Side-chain mutations in a minibinder against a Trm112 family protein

The site on this Trm112 family protein, from unclassified candidate division NC10, poses a mixed chemical problem. Methionine, leucine and aromatic side chains lie among acidic and basic ones, so a binder must cover nonpolar surface while accommodating both kinds of charge. All structures and outcomes here come from computed predictions rather than measurements.

Target sequence: MAKTCGKCGKEMPDGGLAYEVKIQVYADFDGFLPEAGSAEEREARMRQLVAELAQADPDALMRDVFHQERHLLCPACRERYLANPLNLPLPEEKS

Starting binder, a helical design of 63 residues: RELLFLLNGNFGKGMSEAFEILKSIVSERAEAAGMTEEEEEEIERAAEKVLLRRFYREFSYLL

Each mutant is built from and compared with the baseline, the best design so far. Mutations are always in the binder and are carried forward only where stated.

1. E58->D shortens a helix 3 glutamate that forms a salt bridge with target R45. Its predicted binding is judged equivalent to the baseline's. Aspartate keeps the bridge, though near the like-charged target E52, suggesting that either acid serves here.

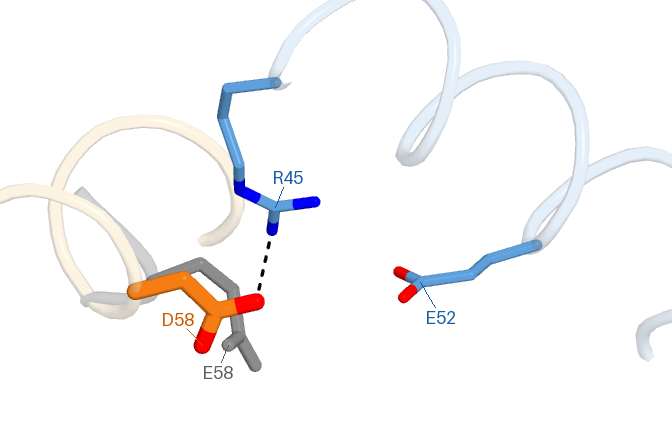
E58->D, with the old side chain gray, the new one orange, and target R45 and E52 blue. Each close-up shows one of several predicted models, with close polar atoms joined by dashes; the discussion ignores those that don't recur across predictions.

2. A18->K replaces a helix 2 alanine grazing target V50 and L53, and L51->Y a helix 3 leucine resting on target L53. The mutant is predicted to be a worse binder than the baseline. Its placement is uncertain, but larger, more polar groups may suit this aliphatic patch poorly.

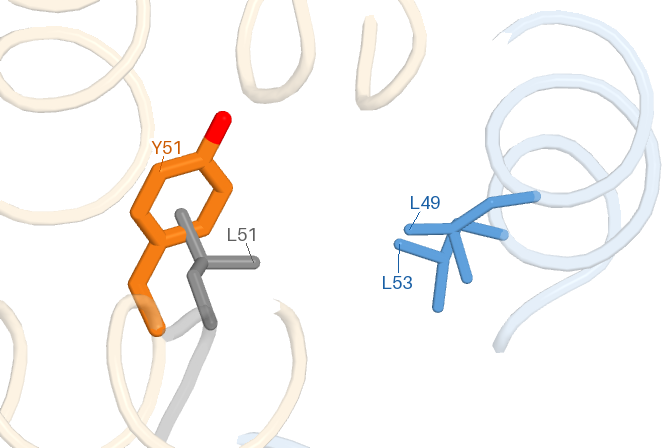
L51->Y beside target L49 and L53.

3. M15->F changes a helix 2 contact with target M46. E39->W replaces a helix 3 glutamate that pairs with target K22 and hydrogen-bonds to target Q24. The modelled binder underperforms the baseline. No reliable arrangement emerges, and either lost polar contacts or added bulk could be responsible.

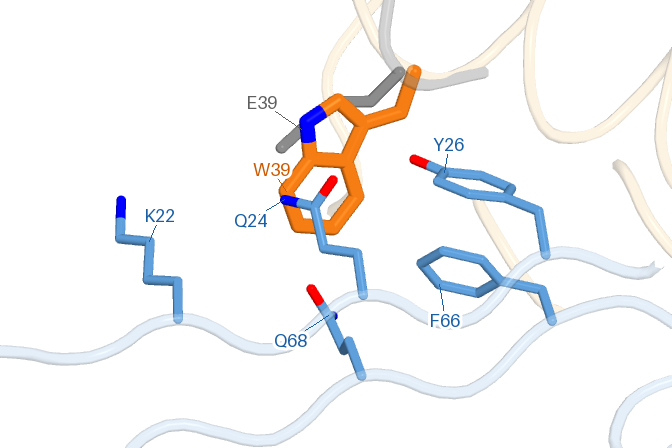
E39->W among target K22, Q24, Y26 and F66.

4. L22->N alters a helix 2 contact with target L61, and F55->D a helix 3 ring lying against target R42, R45 and M46. The pair is predicted to worsen binding. The new contacts are unresolved, but exchanging two hydrophobic residues for small polar ones plausibly sacrifices buried surface.

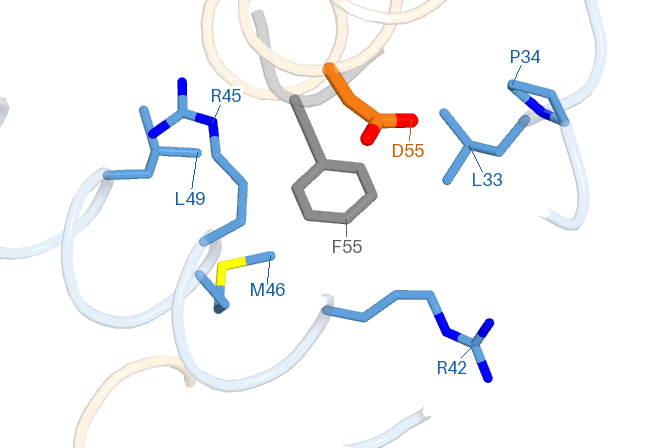
F55->D, overlaid on the baseline's pose, near target R42, R45 and M46.

5. K49->E reverses a helix 3 charge that pairs with target D28 while lying along target F29. The result is a looser predicted binder than the baseline. Although the geometry is uncertain, replacing a salt bridge with repulsion between acids is the likely cause.

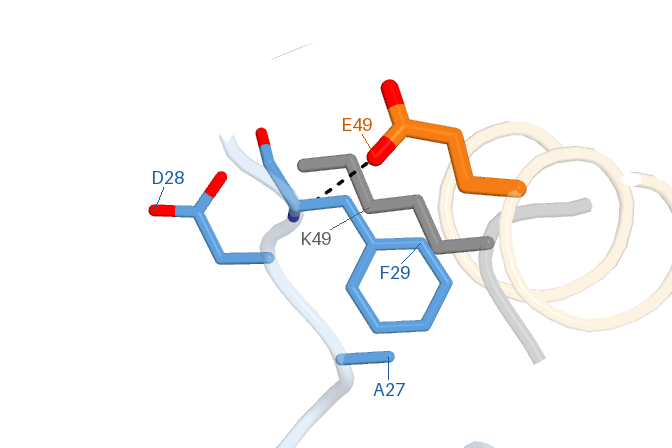
K49->E beside target A27, D28 and F29.

6. L6->F (helix 1) and A18->I (helix 2) enlarge residues that skim target L33 and the target V50/L53 patch, respectively. V26->W (helix 2) changes a contact with target M62, and E42->M (helix 3) replaces a hydrogen-bond partner of target Y26. Against the baseline, computed binding is judged worse. Crowding is possible, but without a dependable structure no single mutation can be blamed.

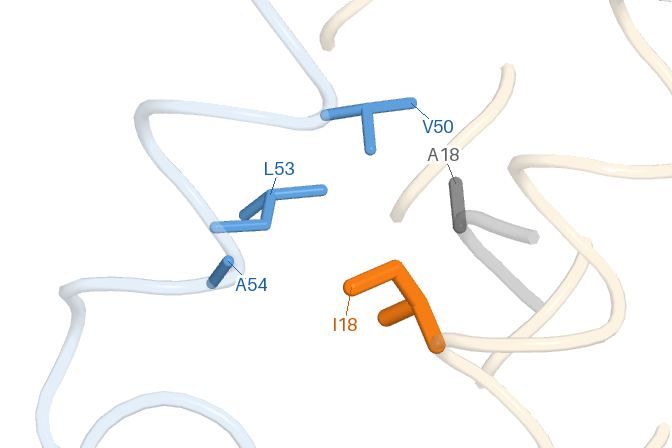
A18->I beside target V50, L53 and A54.

7. In helix 2, I21->T alters packing against target L53 and A54, and R29->M removes the charge paired with target D59. In helix 3, I43->V changes a contact with target Y26 and F66, and F59->M one with target P34, A36 and R42. The mutant is a worse predicted binder. Its orientation is unsettled, though reduced packing or the missing salt bridge could contribute.

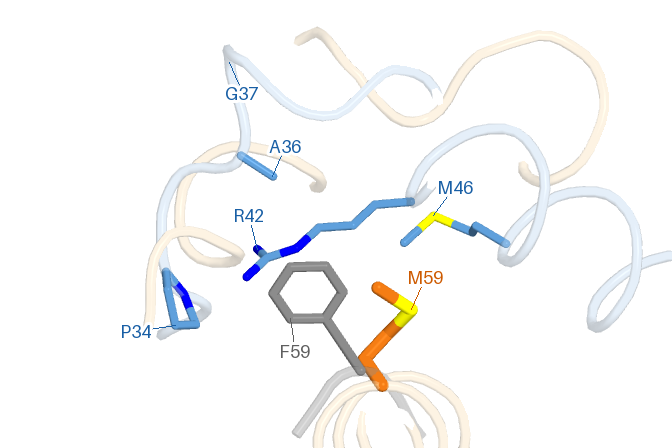
F59->M among target P34, A36, R42 and M46.

8. In helix 3, K49->R exchanges the cation contacting target D28 and F29, and L52->F replaces a leucine touching target F29 and L33. The modelled binder performs like the baseline. Arginine keeps the salt bridge and adds a hydrogen bond to the target A27 backbone, while phenylalanine only brushes target F29. Gains, including new packing elsewhere on helix 3, may offset the lost leucine contacts.

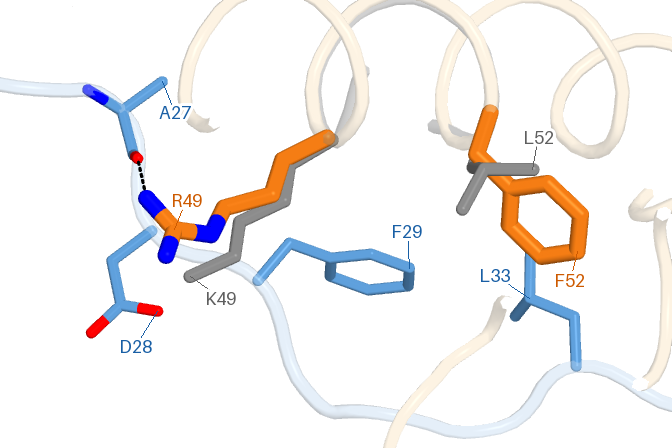
K49->R and L52->F with target A27, D28, F29 and L33.

9. K49->E and F55->M change the helix 3 residues facing target D28 and F29, and target R42, R45 and M46, respectively. Together they are expected to worsen binding. No trustworthy placement results. The charge reversal is unfavorable alone, so methionine's effect is unknown.

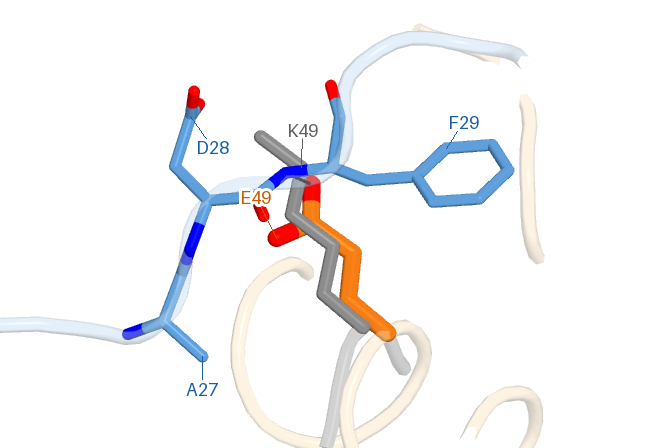
K49->E with target A27, D28 and F29.

10. F55->H changes the helix 3 ring against target R42, R45 and M46, while E58->D shortens the partner of target R45. The resulting binder is predicted to be looser. Its contacts cannot be assigned, but because E58->D alone is tolerated, the smaller, more polar histidine is the likelier cause.

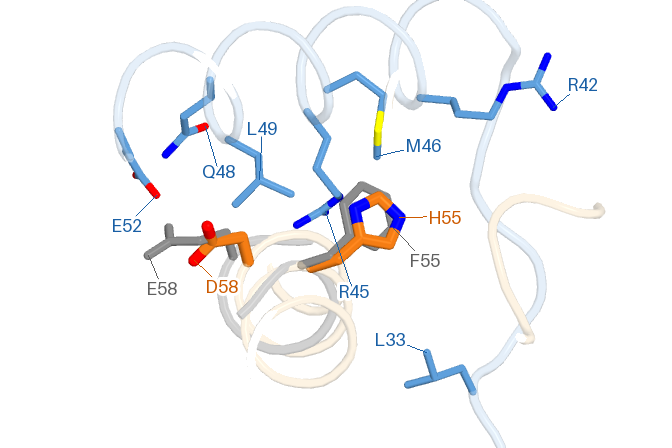
F55->H and E58->D near target R42, R45, M46 and E52.

11. In helix 2, G14->K replaces a glycine scarcely reaching target M46 and V50, and I21->A trims a contact with target L53 and A54. In helix 3, K49->A removes the partner of target D28, and F59->Y modifies a ring against target P34, A36 and R42. Predicted binding is judged worse than the baseline's. The complex is poorly defined, with lost packing and charge pairing among the possible causes.

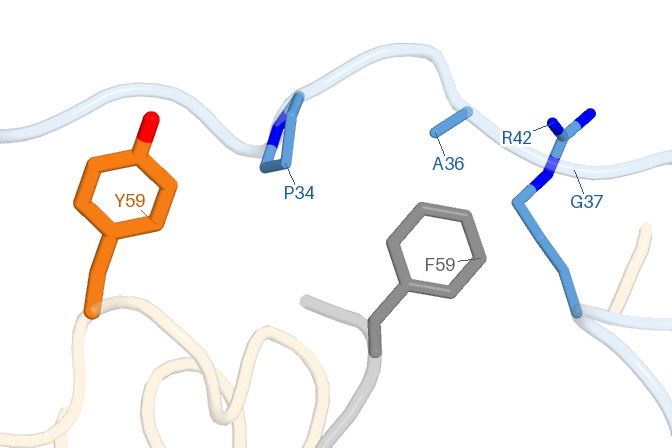
F59->Y, overlaid on the baseline's pose, near target P34, A36 and R42.

12. G14->L adds a side chain where helix 2 only grazes target M46 and V50. The mutant is a far better predicted binder and becomes the baseline. Leucine lies against target M46 and R47, binder N10 gains a hydrogen bond to target E43, and some helix 3 contacts shift. Leucine probably fills vacant space and may also stabilize the helix relative to flexible glycine.

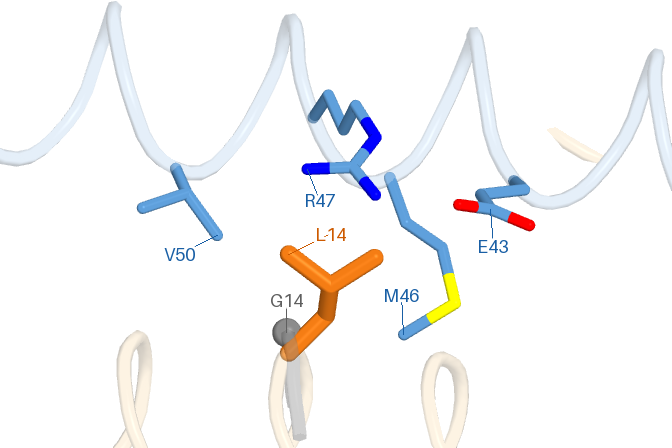
G14->L among target E43, M46, R47 and V50.

13. F11->W enlarges a helix 2 ring touching target L33 and M46, and M35->A shortens a loop residue against target F66. In helix 3, L52->Q alters a contact with target F29 and L33, and Y61->F one with target R45. The modelled binder underperforms the baseline. Tryptophan meets target R42 and M46, and phenylalanine retains target R45, but alanine loses target F66 and glutamine loses target L33. Thinner packing, along with loss of the salt bridge from binder K49, may explain the decline.

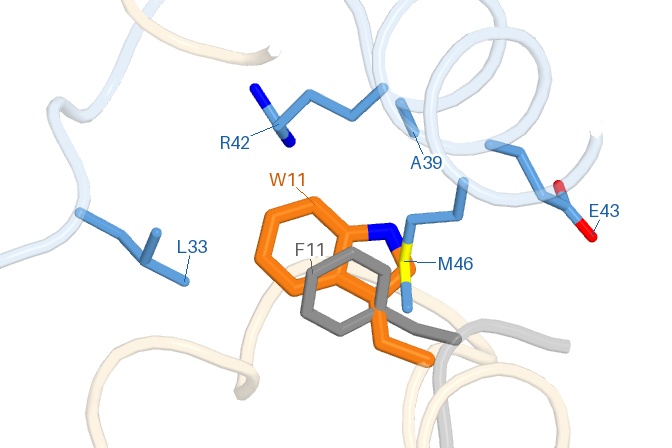
F11->W near target L33, R42 and M46.

14. K13->R changes a helix 2 residue with no persistent contact, and R53->Y a helix 3 residue against target F29. The pair is predicted to improve binding and is carried forward. Tyrosine keeps the contact, perhaps benefiting from aromatic packing, whereas the new arginine approaches the like-charged target R47. Binder R54 also switches its salt bridge from target D64 to target E52. Neither mutation can be credited separately.

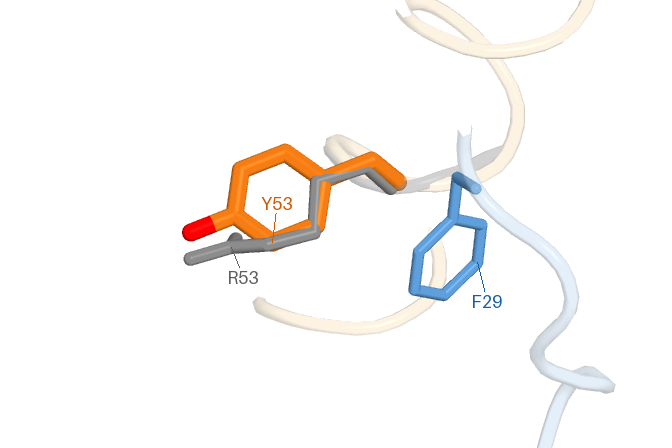
R53->Y beside target F29.

15. F11->E replaces the helix 2 ring on target L33 and M46. In helix 3, E42->M replaces the hydrogen-bond partner of target Y26, and F59->L a ring touching target L33, P34, R42 and M46. L63->Q changes the terminal contact with target A36. The result is a tighter predicted binder, and all four enter the baseline. Glutamate forms a salt bridge with target R42 while still touching target M46, a plausible but unisolated source of the gain. The other three retain most of their packing.

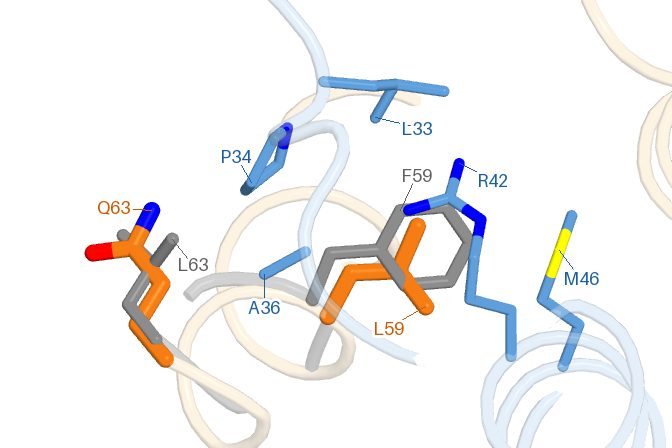
F59->L and L63->Q near target P34, A36, R42 and M46.

16. L6->Q changes a helix 1 residue without a lasting contact, and Y61->K a helix 3 ring against target R45. Computed binding is judged equivalent to the baseline's. Glutamine remains unengaged, and lysine still lies along target R45 despite their like charges, suggesting that both positions are permissive.

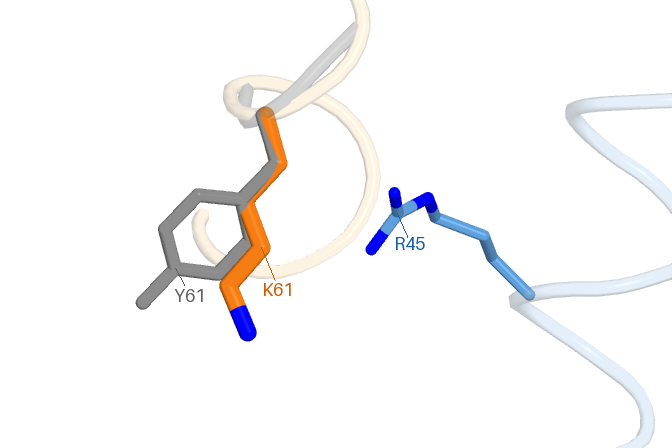
Y61->K beside target R45.

17. V50->N places an amide where helix 3 meets target D64 and V65. The mutant is predicted to be as good a binder as the baseline. Asparagine keeps both contacts and hydrogen-bonds to the target D64 backbone, which may repay the cost of burying a polar group.

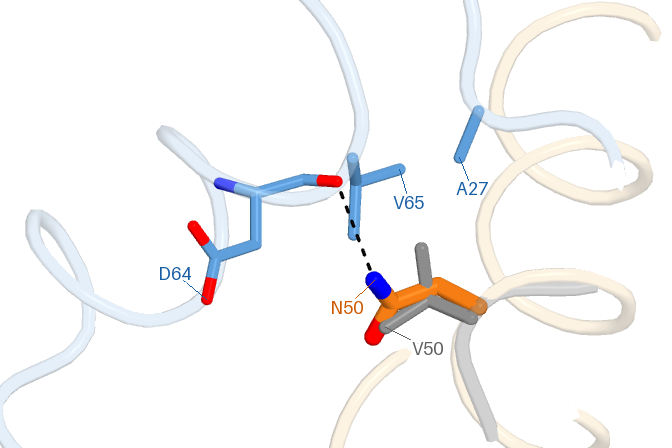
V50->N among target A27, D64 and V65.

The best design overall is mutant 15, which carries F11->E, K13->R, G14->L, E42->M, R53->Y, F59->L and L63->Q. Its interface is confidently modelled, and its predicted binding is far better than the starting design's.

Final sequence: RELLFLLNGNEGRLMSEAFEILKSIVSERAEAAGMTEEEEEMIERAAEKVLLYRFYRELSYLQ

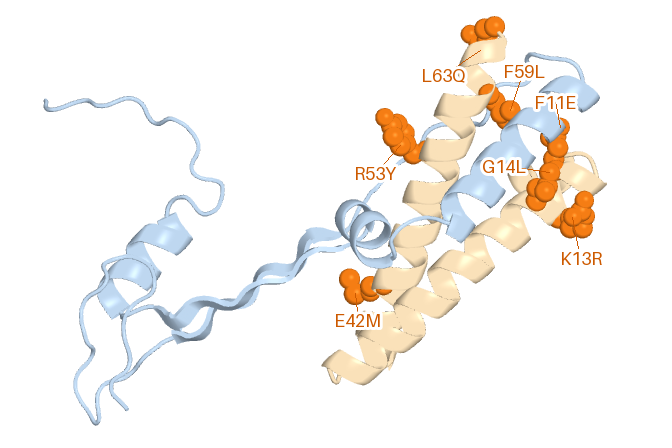
The final complex, with the target pale blue, the binder pale orange, and side chains that differ from the start as orange spheres.

The predictions favor a hydrophobic face spanning binder helices 2 and 3. The clearest preference is for leucine at position 14, against target M46, R47 and V50. Binder M15, I21, L22, I43, L51 and F55 supply further packing, although they are mutated only in combinations. Around this face, the models favor complementary charges: a cation at 49 for target D28, an acid of either length at 58 for target R45 and, less certainly, acids at 11 and 39 for target R42 and K22, and arginine at 29 for target D59. Tyrosine at 53, against target F29, also accompanies a predicted gain, while binder positions 6, 50 and 61 tolerate polar residues. The predictions disfavor an acid at 49 and, more tentatively, polar replacements for binder F55 or smaller side chains at 21.